# A Nanobody at the Acidic Face of a HicA Toxin

A surface that mixes carboxylates with hydrocarbon poses a particular problem for recognition. Its charged groups are well solvated, so a partner must repay the water it displaces, while its nonpolar groups call for a close fit. The site considered here, on a HicA family toxin of a type II toxin-antitoxin system, is such a surface, with acidic and aliphatic residues spread across helices and loops. All structures and binding outcomes below are computational estimates, and none has been measured.

Target sequence: MSVNPLKNVSLKECRRFLLKVGCQNKRTTGGHEHWTRSDLLRPITIQTHIDPVPERIMKQIIKALEIDRDEFLEIMKSL

Starting nanobody: QVQLQESGGGLVQPGGSLRLSCAASGTGSKLYSAGWYRQAPGKERELVASISRKGRAKYAESVEGRFTISRDNVKNTLYLQMNSLKPEDTAMYYCRDFTGNSWGQGTQVTVSS

Residues are numbered sequentially along each chain, without an antibody numbering scheme. Each mutant is made from, and compared with, the current lead, which is initially the starting nanobody.

## The native side chains of CDR3 and CDR2

F98W appears, in the prediction, to have no effect on binding. The binder's Phe98, in CDR3, rests against the target's Arg37 and Asp39. Tryptophan offers a broader ring, but the mutant has no reliably modelled pose in which to assess it. Phenylalanine stays.

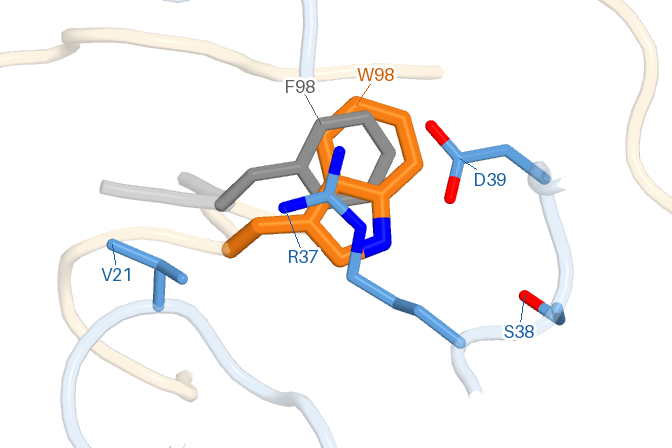
F98W near the target's Val21, Arg37, Ser38 and Asp39, with the old side chain gray, the new one orange and target residues blue. In every panel, a dashed line is a polar contact in that particular model; the description keeps to bonds found in a majority of the models.

The thing to know about T99I is that it leaves the predicted interaction essentially alone. The binder's Thr99 touches the target's Ile75, a plausible partner for a more hydrophobic side chain. The new pose is uncertain, however, and the substitution is not kept.

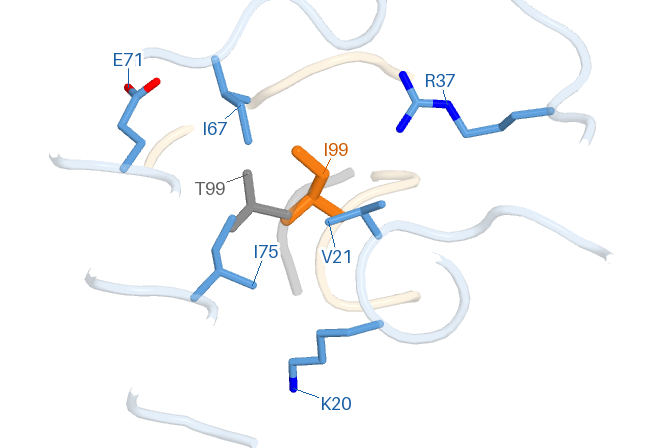
T99I with the target's Val21, Ile67, Glu71 and Ile75.

With R53I and K54P together, the binder is expected to bind less avidly. In CDR2, Arg53 only grazes the target's Glu71, and Lys54 its Asp68. Removing two cations near carboxylates may cost attraction, and proline may distort the loop, but no dependable pose emerges and the two effects cannot be separated. Both are dropped.

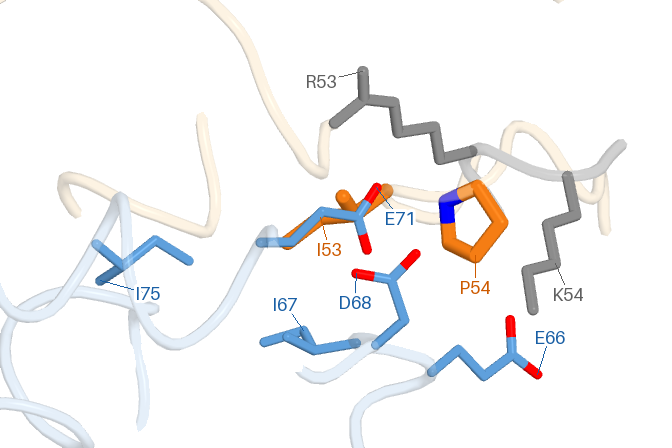
R53I and K54P beside the target's Glu66, Asp68 and Glu71.

For F98D, the predicted verdict is neutral. The pose shifts, and aspartate keeps contact with the target's Arg37 and hydrogen-bonds to the side chain and backbone of Ser38, at the price of lying near the like-charged Asp39. The binder's Ser33 and Ser50 gain contacts with this target loop, while its Tyr32 and Leu47 lose contacts. Gains and losses seem to cancel, and the lead stands.

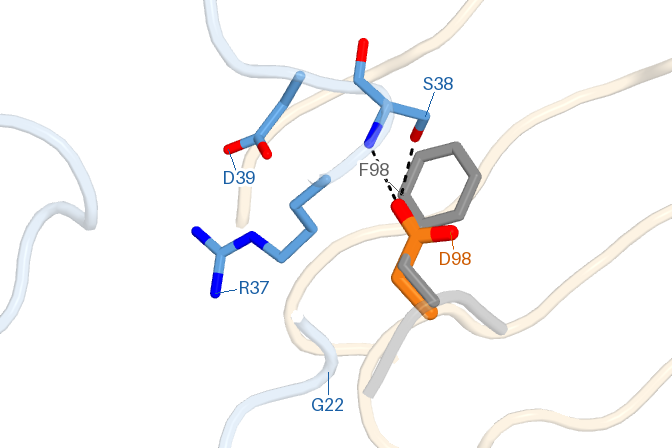
F98D near the target's Arg37, Ser38 and Asp39, with the old binder laid onto the new pose.

According to the prediction, F98E makes the binder worse at holding the target. Glutamate replaces the ring that lies on the target's Arg37 and Asp39, and the complex cannot be modelled with confidence. Since aspartate is tolerated, charge alone is an insufficient explanation, and the extra methylene may place the carboxylate poorly. The mutant is set aside.

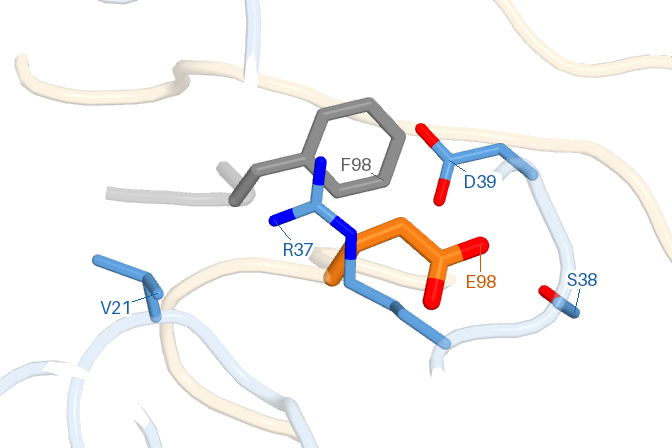
F98E with the target's Arg37, Ser38 and Asp39.

## CDR3 and CDR1 along the target's helices

G100W is predicted to be favorable for binding. The binder's Gly100 scarcely reaches the target's Lys20, whereas tryptophan lies against both Lys20 and Ile75, plausibly burying hydrocarbon that glycine cannot cover. The pose shifts too: the binder's Lys30 pairs with the target's Glu71, Tyr32 meets Ile67, and the Arg53 backbone bonds to Glu66. The binder's Tyr32 loses its hydrogen bond to Glu74, and Leu47 leaves Asp39. This mutant becomes the current lead.

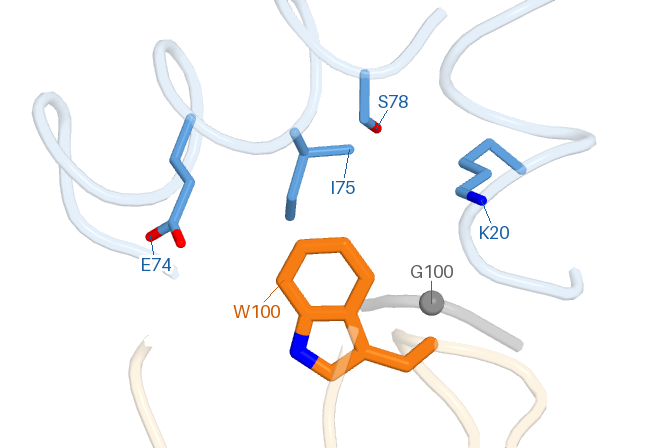
G100W with the target's Lys20, Glu74, Ile75 and Ser78.

Y32V appears to improve modelled binding. In CDR1, tyrosine lies on the target's Ile67 and Glu71, while the smaller valine touches Glu66 and Ile67. The salt bridge from the binder's Lys30 to Glu71 disappears, as does the packing of its Lys54 on Glu66. These contacts do not readily explain the gain, though the rigid ring may have been an awkward fit. Valine is carried forward.

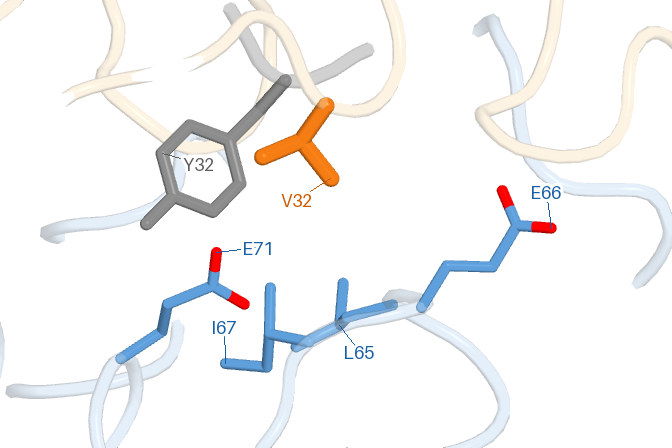
Y32V among the target's Leu65, Glu66, Ile67 and Glu71.

## CDR2 and CDR3 around the target's Glu66 and Ile67

The point about K54R is that it leaves the computed strength of the interaction much as it is. The binder's Lys54 bonds to the target's Glu66 through its backbone. Arginine keeps that bond and adds packing and a salt bridge with the same glutamate. An exposed ion pair may do little more than repay its desolvation, and the lead retains lysine.

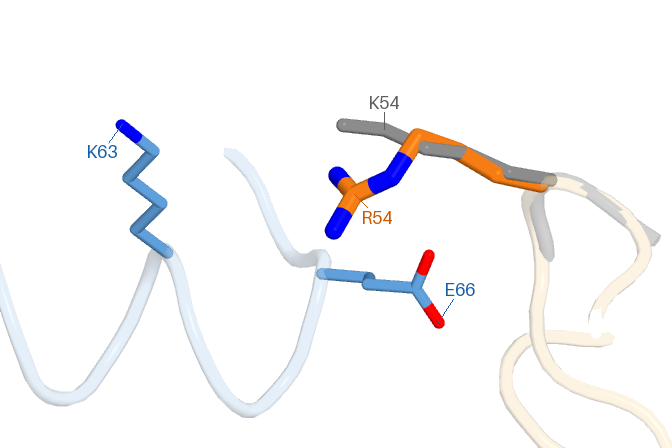
K54R near the target's Lys63 and Glu66.

With R53S and T99I, the binder is predicted to bind far less avidly. The binder's Arg53 now packs against and hydrogen-bonds to the target's Glu66 and pairs with Glu71, while Thr99 rests on Ile67. The mutant yields no trustworthy pose. Suspicion falls on the loss of arginine, because T99I alone is neutral in the starting nanobody, but the interface has since shifted and the blame remains uncertain. Neither substitution is kept.

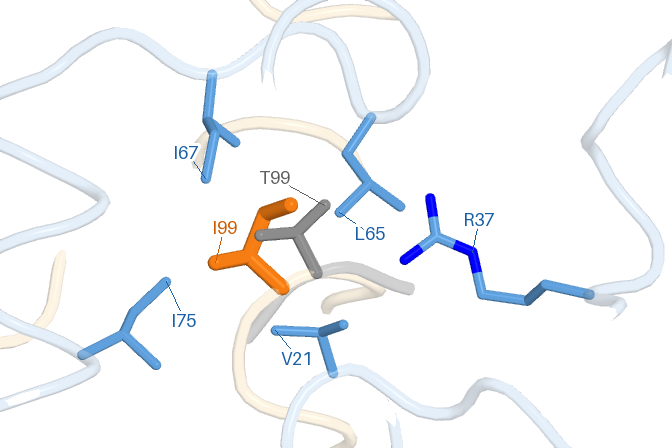
T99I in the double mutant, with the target's Val21, Leu65, Ile67 and Ile75.

For T99D, the computed verdict is strongly unfavorable. A carboxylate replaces the binder's threonine next to the target's Ile67, and the pose becomes uncertain. Desolvating a charge against hydrocarbon, on an already acidic surface, is the likely penalty. Threonine stays.

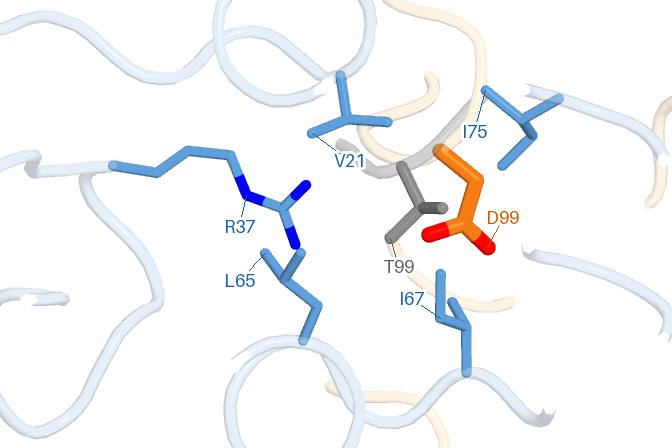
T99D with the target's Val21, Leu65, Ile67 and Ile75.

According to the prediction, S52H makes the binder better at holding the target. In CDR2, serine hardly reaches the target's Glu66, but histidine both packs on it and hydrogen-bonds to it, so the longer polar side chain seems to span a gap. Elsewhere, the binder's Leu47 regains Asp39, Thr99 meets Glu71, and Asn101 bonds to the backbone of Lys20, while its Val32, Ser33 and Arg56 give up contacts. This mutant is the new lead.

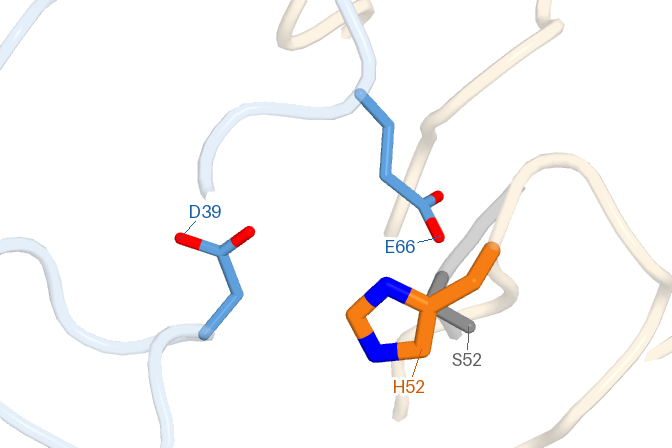
S52H beside the target's Asp39 and Glu66.

T99L is predicted to be unfavorable for binding. Threonine touches the target's Glu71, and leucine extends this to Ile67 and Ile75, while the binder's His52 gains a bond to Asp39. However, its Arg53 stops packing on Glu66, and its Asn101 loses the bond to Lys20. Leucine may win its own contacts by displacing those of other residues, and it is not adopted.

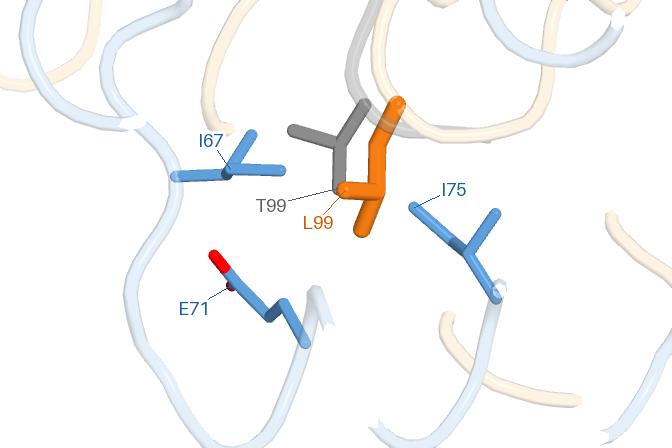
T99L against the target's Ile67, Glu71 and Ile75.

## The flanks of the binding surface

S50N appears to impair predicted binding severely. Serine and asparagine at this CDR2 position both merely brush the target's Asp39. The binder's Ser33 even gains a hydrogen bond to Glu66, and its Phe98 backbone one to Arg37, so the contacts do not account for the loss. Serine is retained.

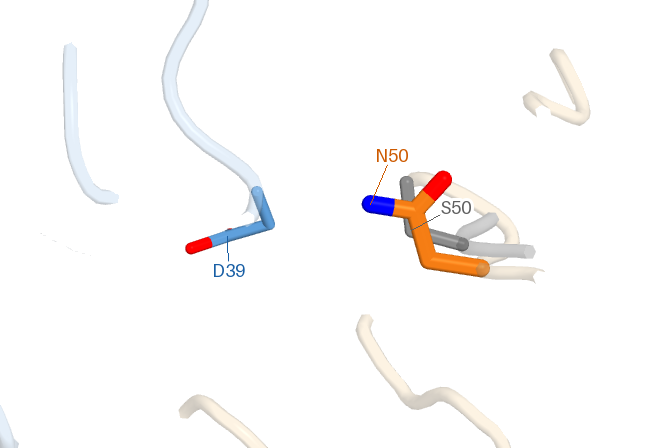
S50N near the target's Asp39.

What matters about T99S with W100R is that the pair greatly weakens the predicted interaction. The binder's Thr99 touches the target's Glu71, and Trp100 now covers Glu71, Glu74 and Ile75. Arginine might seem suited to the glutamates, yet no credible pose results. Loss of the broad indole surface is a plausible cause, although the missing threonine methyl may contribute. The lead is unchanged.

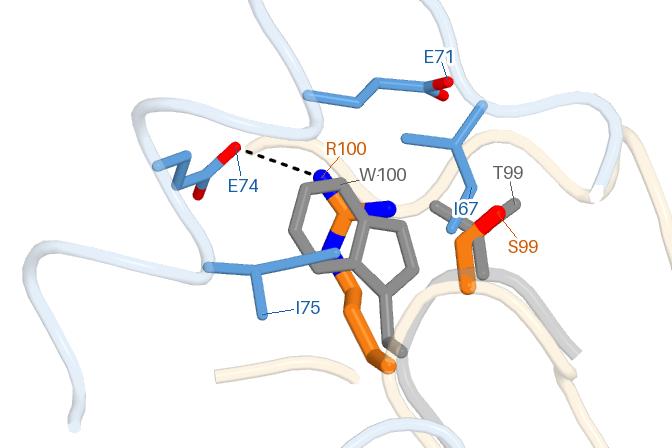
T99S and W100R with the target's Ile67, Glu71, Glu74 and Ile75.

## CDR1 and its surroundings

With G28H and S33N, the binder is expected to bind more avidly. In CDR1, Gly28 has no stable contact, whereas histidine lies on the target's Glu74. Ser33 only skims the target's Asp39 and Glu66, whereas asparagine hydrogen-bonds to the backbone of Leu65 and Glu66, a natural role for an amide. The binder's His52 also bonds to Asp39 and Thr99 reaches Ile67, though Arg53 loses its packing on Glu66. Either substitution could supply the gain, and both enter the lead.

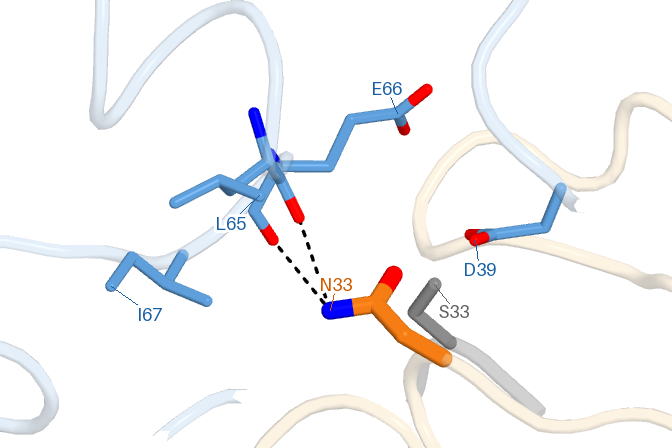
S33N in the double mutant, with the target's Asp39, Leu65, Glu66 and Ile67.

For V32R with A57I, the predicted verdict is favorable. The binder's Val32 no longer has a steady partner, and arginine there forms a salt bridge with the target's Glu71. Position 57, in CDR2, makes no lasting contact as either alanine or isoleucine. The binder's Arg53 gains a salt bridge with Asp68 and loses the bond from its own backbone to Glu66. Better charge pairing is a reasonable inference, but an indirect effect of isoleucine cannot be excluded. Both are kept.

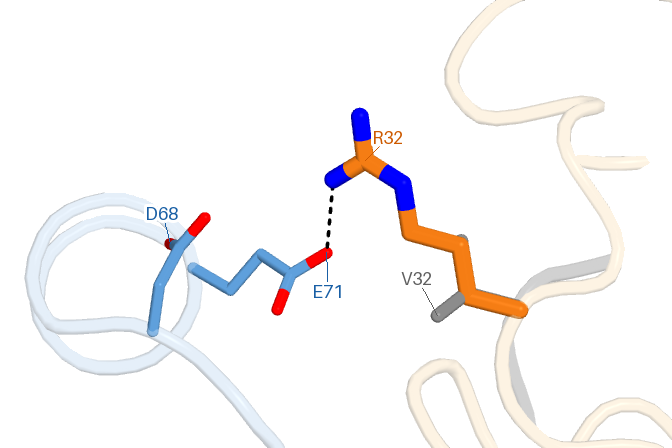
V32R in the double mutant, with the target's Asp68 and Glu71.

## What the site asks of a binder

This last mutant is the best design overall, with a confidently modelled interface and far better predicted binding than the starting nanobody. It carries G28H, Y32R, S33N, S52H, A57I and G100W.

Final nanobody: QVQLQESGGGLVQPGGSLRLSCAASGTHSKLRNAGWYRQAPGKERELVASIHRKGRIKYAESVEGRFTISRDNVKNTLYLQMNSLKPEDTAMYYCRDFTWNSWGQGTQVTVSS

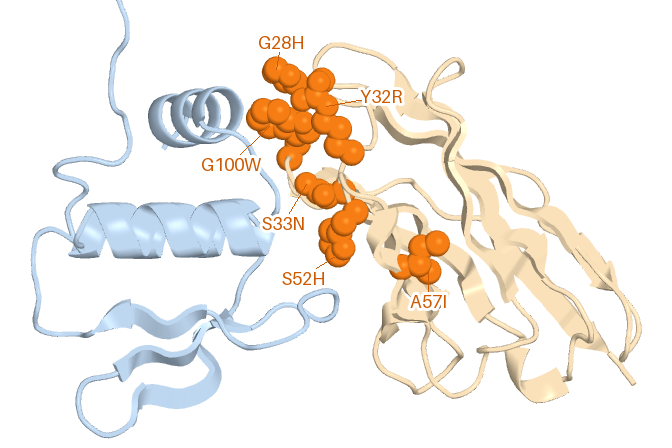
The final complex, with the target pale blue, the binder pale orange and the side chains that differ from the start as orange spheres.

The predictions favor a binder that meets the target's Glu66, Asp68 and Glu71 with cations, here arginines at 32, 53 and 56. They also favor polar side chains with enough reach: histidine at 52 for the target's Asp39 and Glu66 and, on the evidence of a paired change, histidine at 28 for Glu74 and asparagine at 33 for the backbone of Leu65 and Glu66. In CDR3, they favor a large aromatic at 100 over the target's Ile75 and neighboring glutamates, with a compact threonine at 99. The binder's Phe98, Tyr37, Leu47 and Lys58 hold the target loop from Arg37 to Leu40.

The predictions disfavor glutamate at binder position 98, aspartate or leucine at 99, asparagine at 50, and the paired changes that remove Arg53 or Trp100. An added contact is no guarantee of a predicted gain, and each side chain is best judged together with what it changes across the rest of the interface.